Side-chain preferences of a minibinder against a DUF7662 domain

A histidine on a loop of the target lay at the heart of the binding site, where the second and fourth helices of a 94-residue minibinder both reached it. Around it were aromatic rings, serines and a nonpolar patch that included the start of the target chain. The target was a DUF7662 domain-containing protein from Chloroflexota, and the sequence used may be one domain of it.

Target sequence: MLMAKYRPLAKFLEDSARTEGTVILSFAQIEDVTGTALPASARAYRSWWGNDSYHVQAVAWRAAGWRVFKVDMGRQVVTFIRAS

Starting binder sequence: SVEEDIEELLKVVKEYYPDISEKVVELIHIGVEIFLESVKENEEIKKLFRKTFKLMVKKGKLKEAFKFVVKAQFQEEEEDIKKFIKKALKEANQ

Every structure and outcome described here was a computed view of the interface, and none was measured in a laboratory. Each mutant was made from the best design so far, termed the incumbent, and compared with it.

(1) The swap Ile30Leu altered a residue of binder helix 2 that rested against the target's Tyr45, Ser47, Trp48 and central histidine, His55. Computed against the incumbent, the outcome was strongly negative for binding, and the starting design was retained. The mutant could not be placed reliably on the target. Since leucine matches isoleucine in size and differs in where it branches, the site probably discriminated by shape.

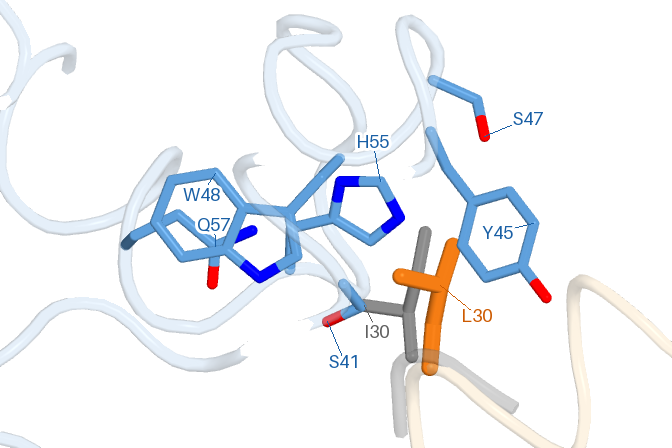
Ile30Leu, with the old side chain in gray, the new one in orange, and target residues including Tyr45, Ser47, Trp48 and His55 in blue. Throughout, dashed lines are the polar contacts of just the one model drawn; the text counts only contacts that most of the models share.

(2) Gln73Met replaced a helix 4 residue that lay against target Leu2, His55 and Val56, hydrogen bonding to His55 and the Val56 backbone. If this swap was made, binding was expected to be far poorer, so it was set aside. No dependable bound arrangement emerged. Methionine has a similar reach but lacks the amide, which suggested that the hydrogen bonds helped to locate the helix.

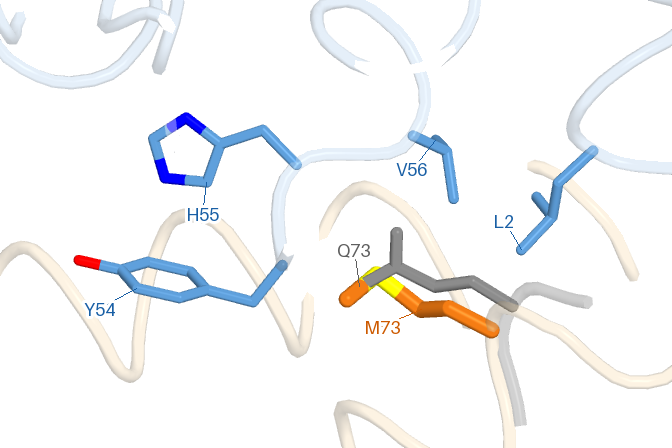
Gln73Met beside target Leu2, Tyr54, His55 and Val56.

(3) Glu26Leu and Glu33Thr were combined in helix 2. Glu26 leaned on target Tyr45 and hydrogen bonded to Ser47, while Glu33 met target Pro39 and Ser41, bonding to the Ser41 side chain and the backbone of Ala40 and Ser41. For this pair, the predicted binding verdict was highly unfavorable, and neither swap was kept. The mutant's position on the target was uncertain. Removing either carboxylate could have cost hydrogen bonds, and the effects could not be separated.

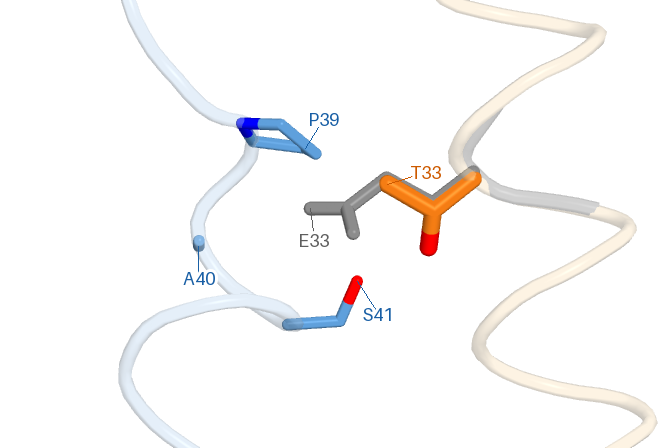
Glu33Thr, laid onto the earlier design's pose, with target Pro39, Ala40 and Ser41.

(4) Glu33Gln was paired with Glu76Asp. Binder Glu33 engaged the target from Pro39 to Ser41, and Glu76, in a binder loop, shared a backbone-to-backbone hydrogen bond with target Met1. Under these swaps, modelled binding was worse, and the incumbent stood. The complex was too uncertain for new contacts to be read. An amide may have accepted hydrogen bonds less well than a carboxylate at position 33, although the shorter loop side chain could also have contributed.

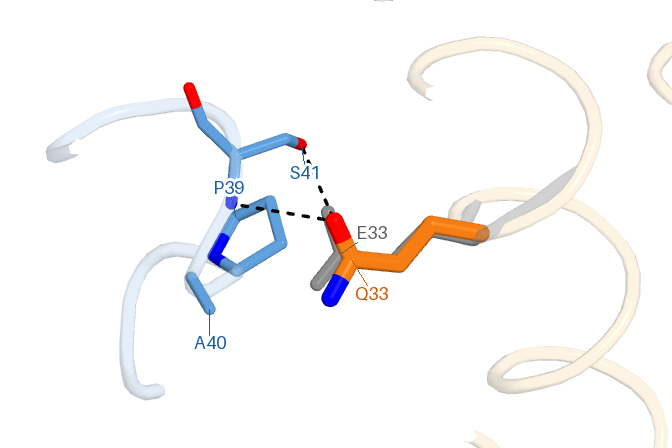
Glu33Gln next to target Pro39, Ala40 and Ser41.

(5) Phe74Asp came with Glu78Gln. The Phe74 ring, on helix 4, covered target Met3, Val56 and Val59, whereas Glu78, on helix 5, only grazed Met1. Relative to the incumbent, the computed outcome was negative for binding, and both swaps were dropped. No trustworthy placement was found. A carboxylate is costly to bury against nonpolar side chains, making Asp74 a plausible cause, though it was not tested alone.

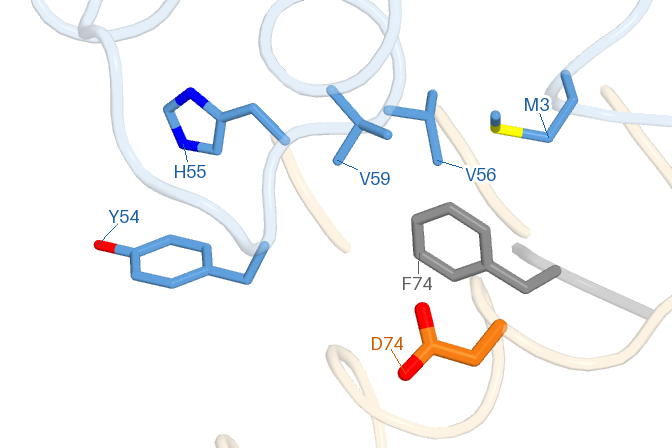
Phe74Asp among target residues including Met3, Val56 and Val59.

(6) Ile30Tyr returned to the binder residue seated among target Tyr45, Ser47, Trp48 and His55. If tyrosine took this place, binding was predicted to be much poorer, and the starting design remained. The binder's orientation on the target was left in doubt. The large, rigid ring presumably fitted badly in a space that suited the compact isoleucine.

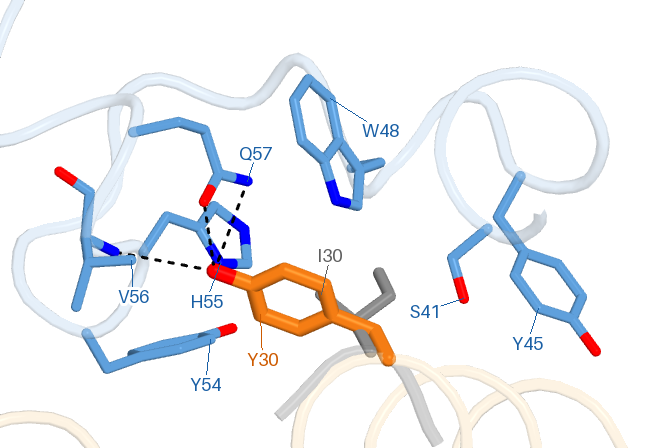
Ile30Tyr with target residues including Tyr45, Trp48, Tyr54 and His55.

(7) Leu27His and Lys46Ser were introduced together. Leu27, on helix 2, hydrogen bonded through its backbone to target His55, and Lys46, on helix 3, had no consistent target contact. Here the predicted binding verdict was highly favorable, and the mutant became the incumbent with both swaps. His27 kept the backbone bond, and Ser46 formed no lasting contact. Binder Ile34 gained packing on target Val56 as Gln73 lost it, and Glu76 lost its bond to Met1. These shifts did not readily explain the gain, and neither swap could be credited alone.

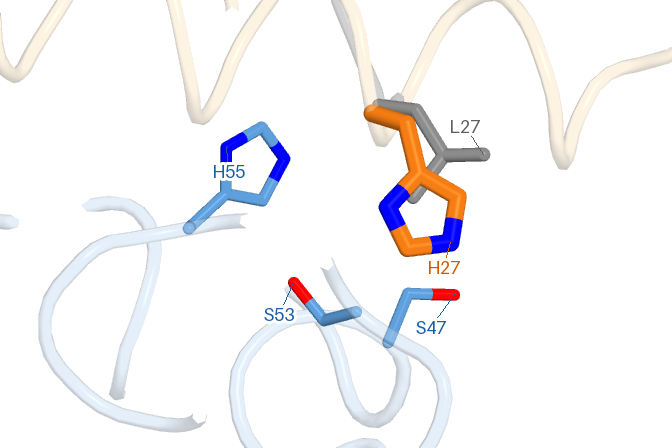
Leu27His near target Ser47, Ser53 and His55.

(8) Ile34Leu changed a helix 2 residue that pressed against target Leu2, His55 and Val56. Under this swap, modelled binding was far better, and Leu34 was carried forward. The leucine made only light contact with those residues and with target Tyr6, Pro39, Trp48 and Gln57. Moving the branch away from the backbone may have let the helix settle more comfortably, but such faint contacts did not establish a cause.

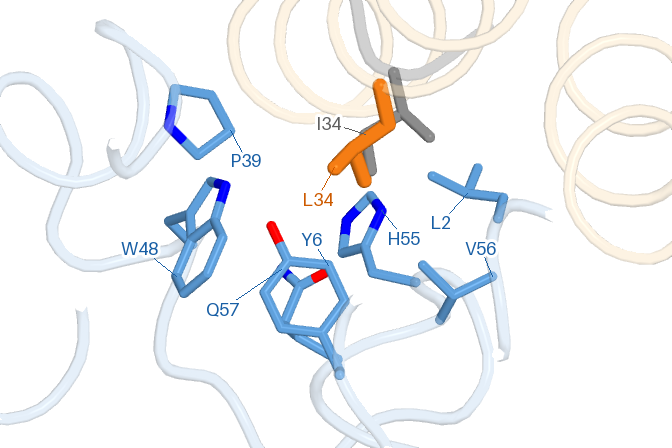
Ile34Leu amid target Leu2, Tyr6, Pro39, Trp48, His55, Val56 and Gln57.

(9) His29Ser accompanied Phe74Ala. His29, on helix 2, lay against target Tyr45 and hydrogen bonded to it, while Phe74 covered Met3, Val56 and Val59. Computed against the incumbent, the result was strongly negative for binding, and the pair was discarded. Ser29 only brushed Tyr45, and Ala74 scarcely reached Met3. Contacts from binder His27, Phe66 and Gln73 also rearranged around target Tyr54 and His55. Lost packing at either shortened side chain, or both, was the likely cause.

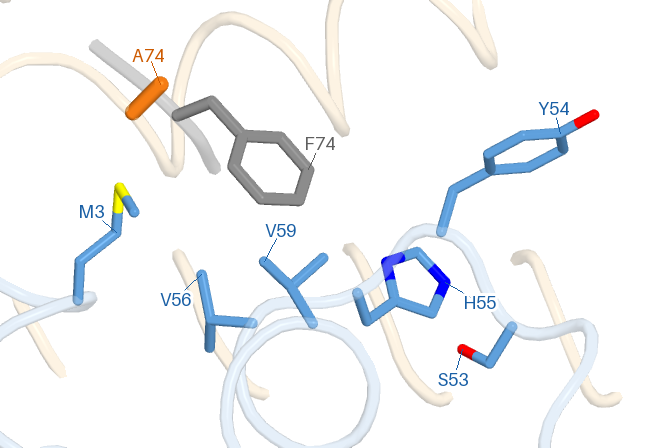
Phe74Ala facing target residues including Met3, Val56 and Val59.

(10) Glu26Gln removed the charge from the binder residue that leaned on target Tyr45 and bonded to Ser47. If this swap was made, binding was expected to be better, and Gln26 entered the incumbent. Both interactions persisted, so the contacts alone did not account for the improvement. A neutral amide may have paid less for being partly shielded from water while still bonding to the serine.

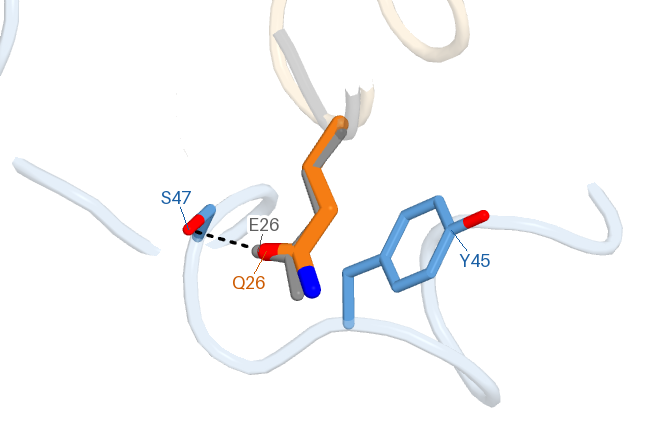
Glu26Gln beside target Tyr45 and Ser47.

(11) Gln26Glu restored the earlier glutamate, together with Gly31Ala in the same helix. Gln26 engaged target Tyr45 and Ser47, and Gly31 lay just within reach of His55. For this combination, the predicted binding verdict was highly unfavorable, so Gln26 and Gly31 stayed. Glu26 kept the same partners, and Ala31 had no stable contact. Binder His27 lost its bond to target His55, and Gln73 its bonds to the Tyr54 and Val56 backbone. Because the loss exceeded the earlier gain from Gln26, the added methyl group probably carried its own cost, perhaps by displacing the helix from the target loop.

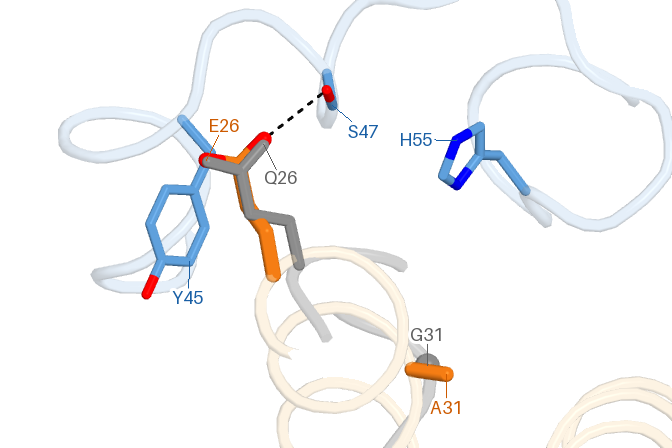
Gln26Glu and Gly31Ala with target Tyr45, Ser47 and His55.

(12) Ile30Met put an unbranched side chain where isoleucine met target Tyr45, Ser47, Trp48 and His55. Under this swap, modelled binding was far worse, and isoleucine was retained. Methionine touched the same residues, leaving no missing contact to explain the result. Taken with the leucine and tyrosine mutants, it suggested that the site preferred isoleucine's particular shape, branched close to the backbone.

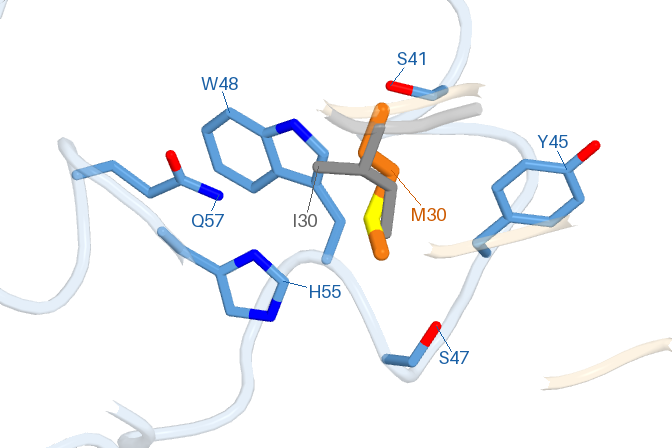
Ile30Met among target residues including Tyr45, Ser47, Trp48 and His55.

(13) His27Lys was combined with Phe74Gln. By this stage the His27 side chain hydrogen bonded to target His55, and Phe74 still rested on Met3, Val56 and Val59. Against the incumbent, the computed outcome was strongly negative for binding, and neither swap survived. Lys27 lay against target Tyr54 instead of bonding to His55, Gln74 found no regular partner, and binder Gln73 lost its bonds to the target backbone. Both polar and nonpolar losses may have mattered, in unknown shares.

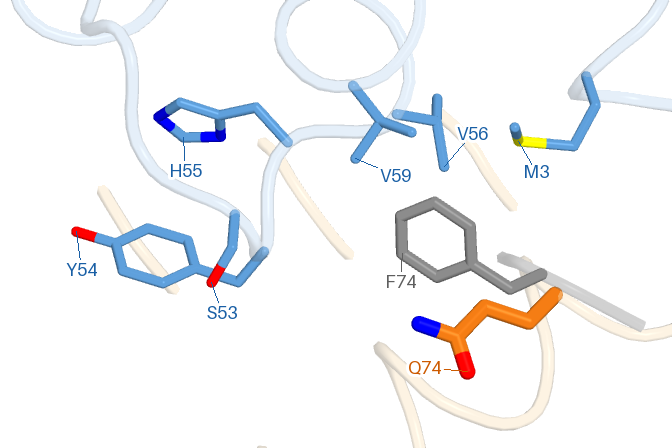
Phe74Gln near target residues including Met3, Tyr54, Val56 and Val59.

(14) Glu33Ser shortened the binder residue that lay on target Pro39 and bonded to the Ser41 side chain and the backbone of Ala40 and Ser41. If serine was substituted, binding was predicted to be far poorer, and Glu33 was kept. Ser33 merely grazed Ser41, and the hydrogen bonds disappeared. Ala40 and Ser41 begin a target helix, where exposed backbone NH groups generally welcome a carboxylate, so serine probably lacked both the reach and the charge.

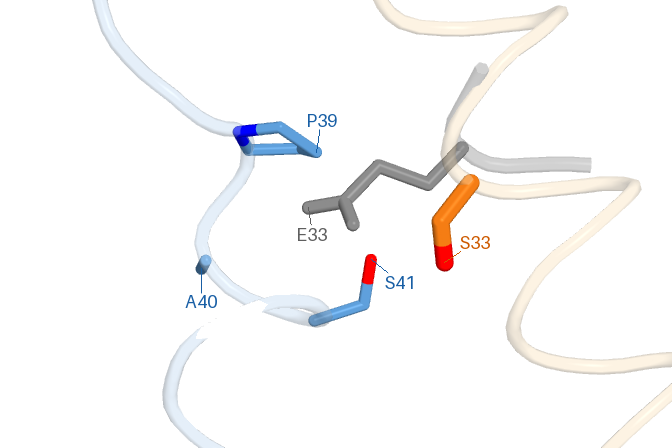
Glu33Ser opposite target Pro39, Ala40 and Ser41.

(15) Glu78Lys and Ile81Gln altered helix 5, where both original residues now rested against target Met1. For these swaps, the predicted binding verdict was roughly neutral, and the incumbent was left unchanged. Neither new side chain held a target contact. Elsewhere, binder Leu34, Gln73 and Glu76 gained packing on target Leu2, His55 and Met3, respectively, while Gln73 lost its bond to the Tyr54 backbone. Either the Met1 contacts contributed little, or the gains offset their loss.

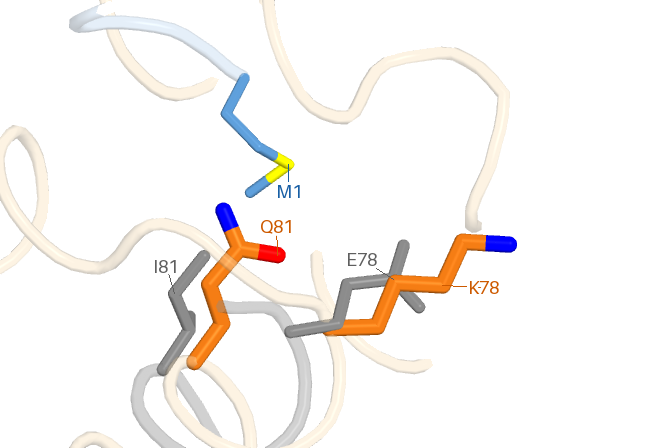
Ile81Gln and Glu78Lys beside target Met1.

(16) Gln26Arg placed a long, positively charged side chain where glutamine leaned on target Tyr45 and bonded to Ser47. Under this swap, modelled binding was worse, and Gln26 remained. Arginine preserved the tyrosine contact but not the hydrogen bond. As glutamate made that bond and still trailed glutamine, the position appeared to prefer both neutrality and a bond to the serine.

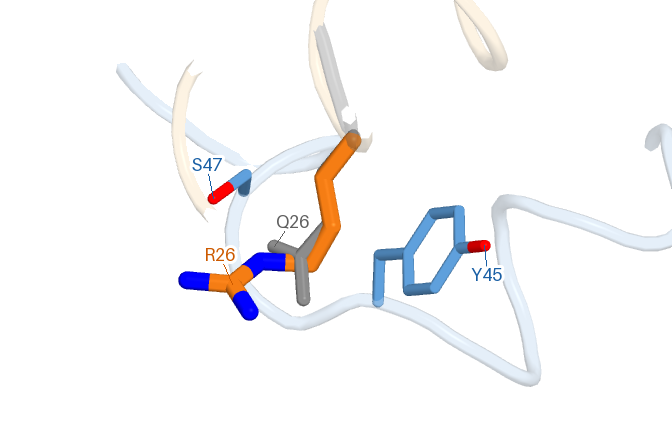
Gln26Arg next to target Tyr45 and Ser47.

(17) Phe74Lys, made alone, replaced the binder ring that covered target Met3, Val56 and Val59. Computed against the incumbent, the outcome was negative for binding, and the swap was not adopted. Lys74 exchanged that packing for a hydrogen bond to the target Tyr54 backbone, to which binder Gln73 no longer bonded. Binder His27 now bonded to target His55 through its backbone instead of its side chain, and Phe66 gained contact with His55. The new interactions apparently did not repay the loss of nonpolar burial.

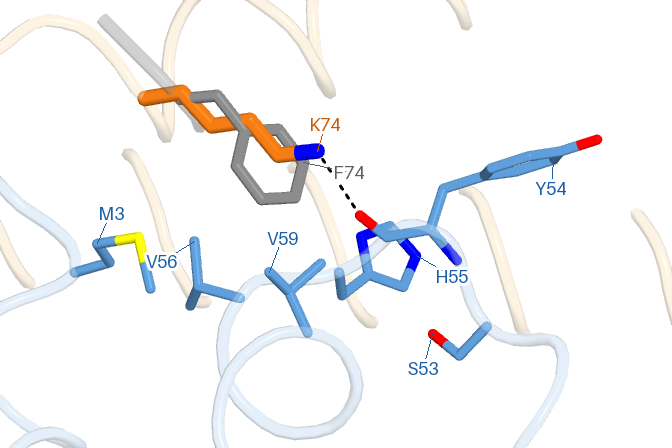
Phe74Lys with target residues including Met3, Tyr54, Val56 and Val59.

The best design overall was mutant 10, which carried Glu26Gln, Leu27His, Ile34Leu and Lys46Ser. It was predicted to bind far better than the starting design, and its interface was modelled with confidence.

Final binder sequence: SVEEDIEELLKVVKEYYPDISEKVVQHIHIGVELFLESVKENEEISKLFRKTFKLMVKKGKLKEAFKFVVKAQFQEEEEDIKKFIKKALKEANQ

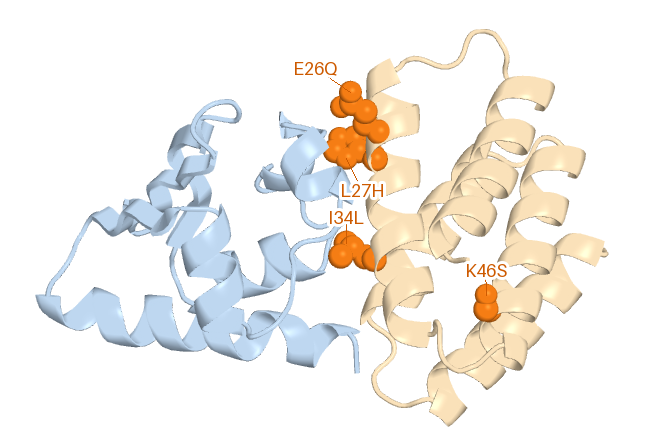
The whole final complex, with the target in pale blue, the binder in pale orange, and the side chains that differ from the start as orange spheres.

The predictions favored a binder that enclosed the target's His55 loop with helices 2 and 4. On helix 2 they preferred isoleucine at position 30 against target Tyr45, Trp48 and His55, glutamate at 33 for Ala40 and Ser41, and neutral glutamine at 26 for Ser47. Leucine was preferred at 34, where it finally rested on target His55 and Val56. On helix 4 they favored an amide at 73 for the Tyr54 and Val56 backbone, and phenylalanine at 74 over Met3, Val56 and Val59. Support for binder His27, His29, Gly31 and Ser46 came only from paired swaps, while positions 78 and 81 tolerated the replacements tried together there.

The predictions disfavored reshaping Ile30, even conservatively, stripping the hydrogen-bonding groups from 33 or 73, and placing a charge at 26 or 74. Added bulk at 31 was also suspect. Every predicted gain left the binder's Ile30, Glu33, Gln73 and Phe74 in place and involved a swap of similar size in a nearby interface residue.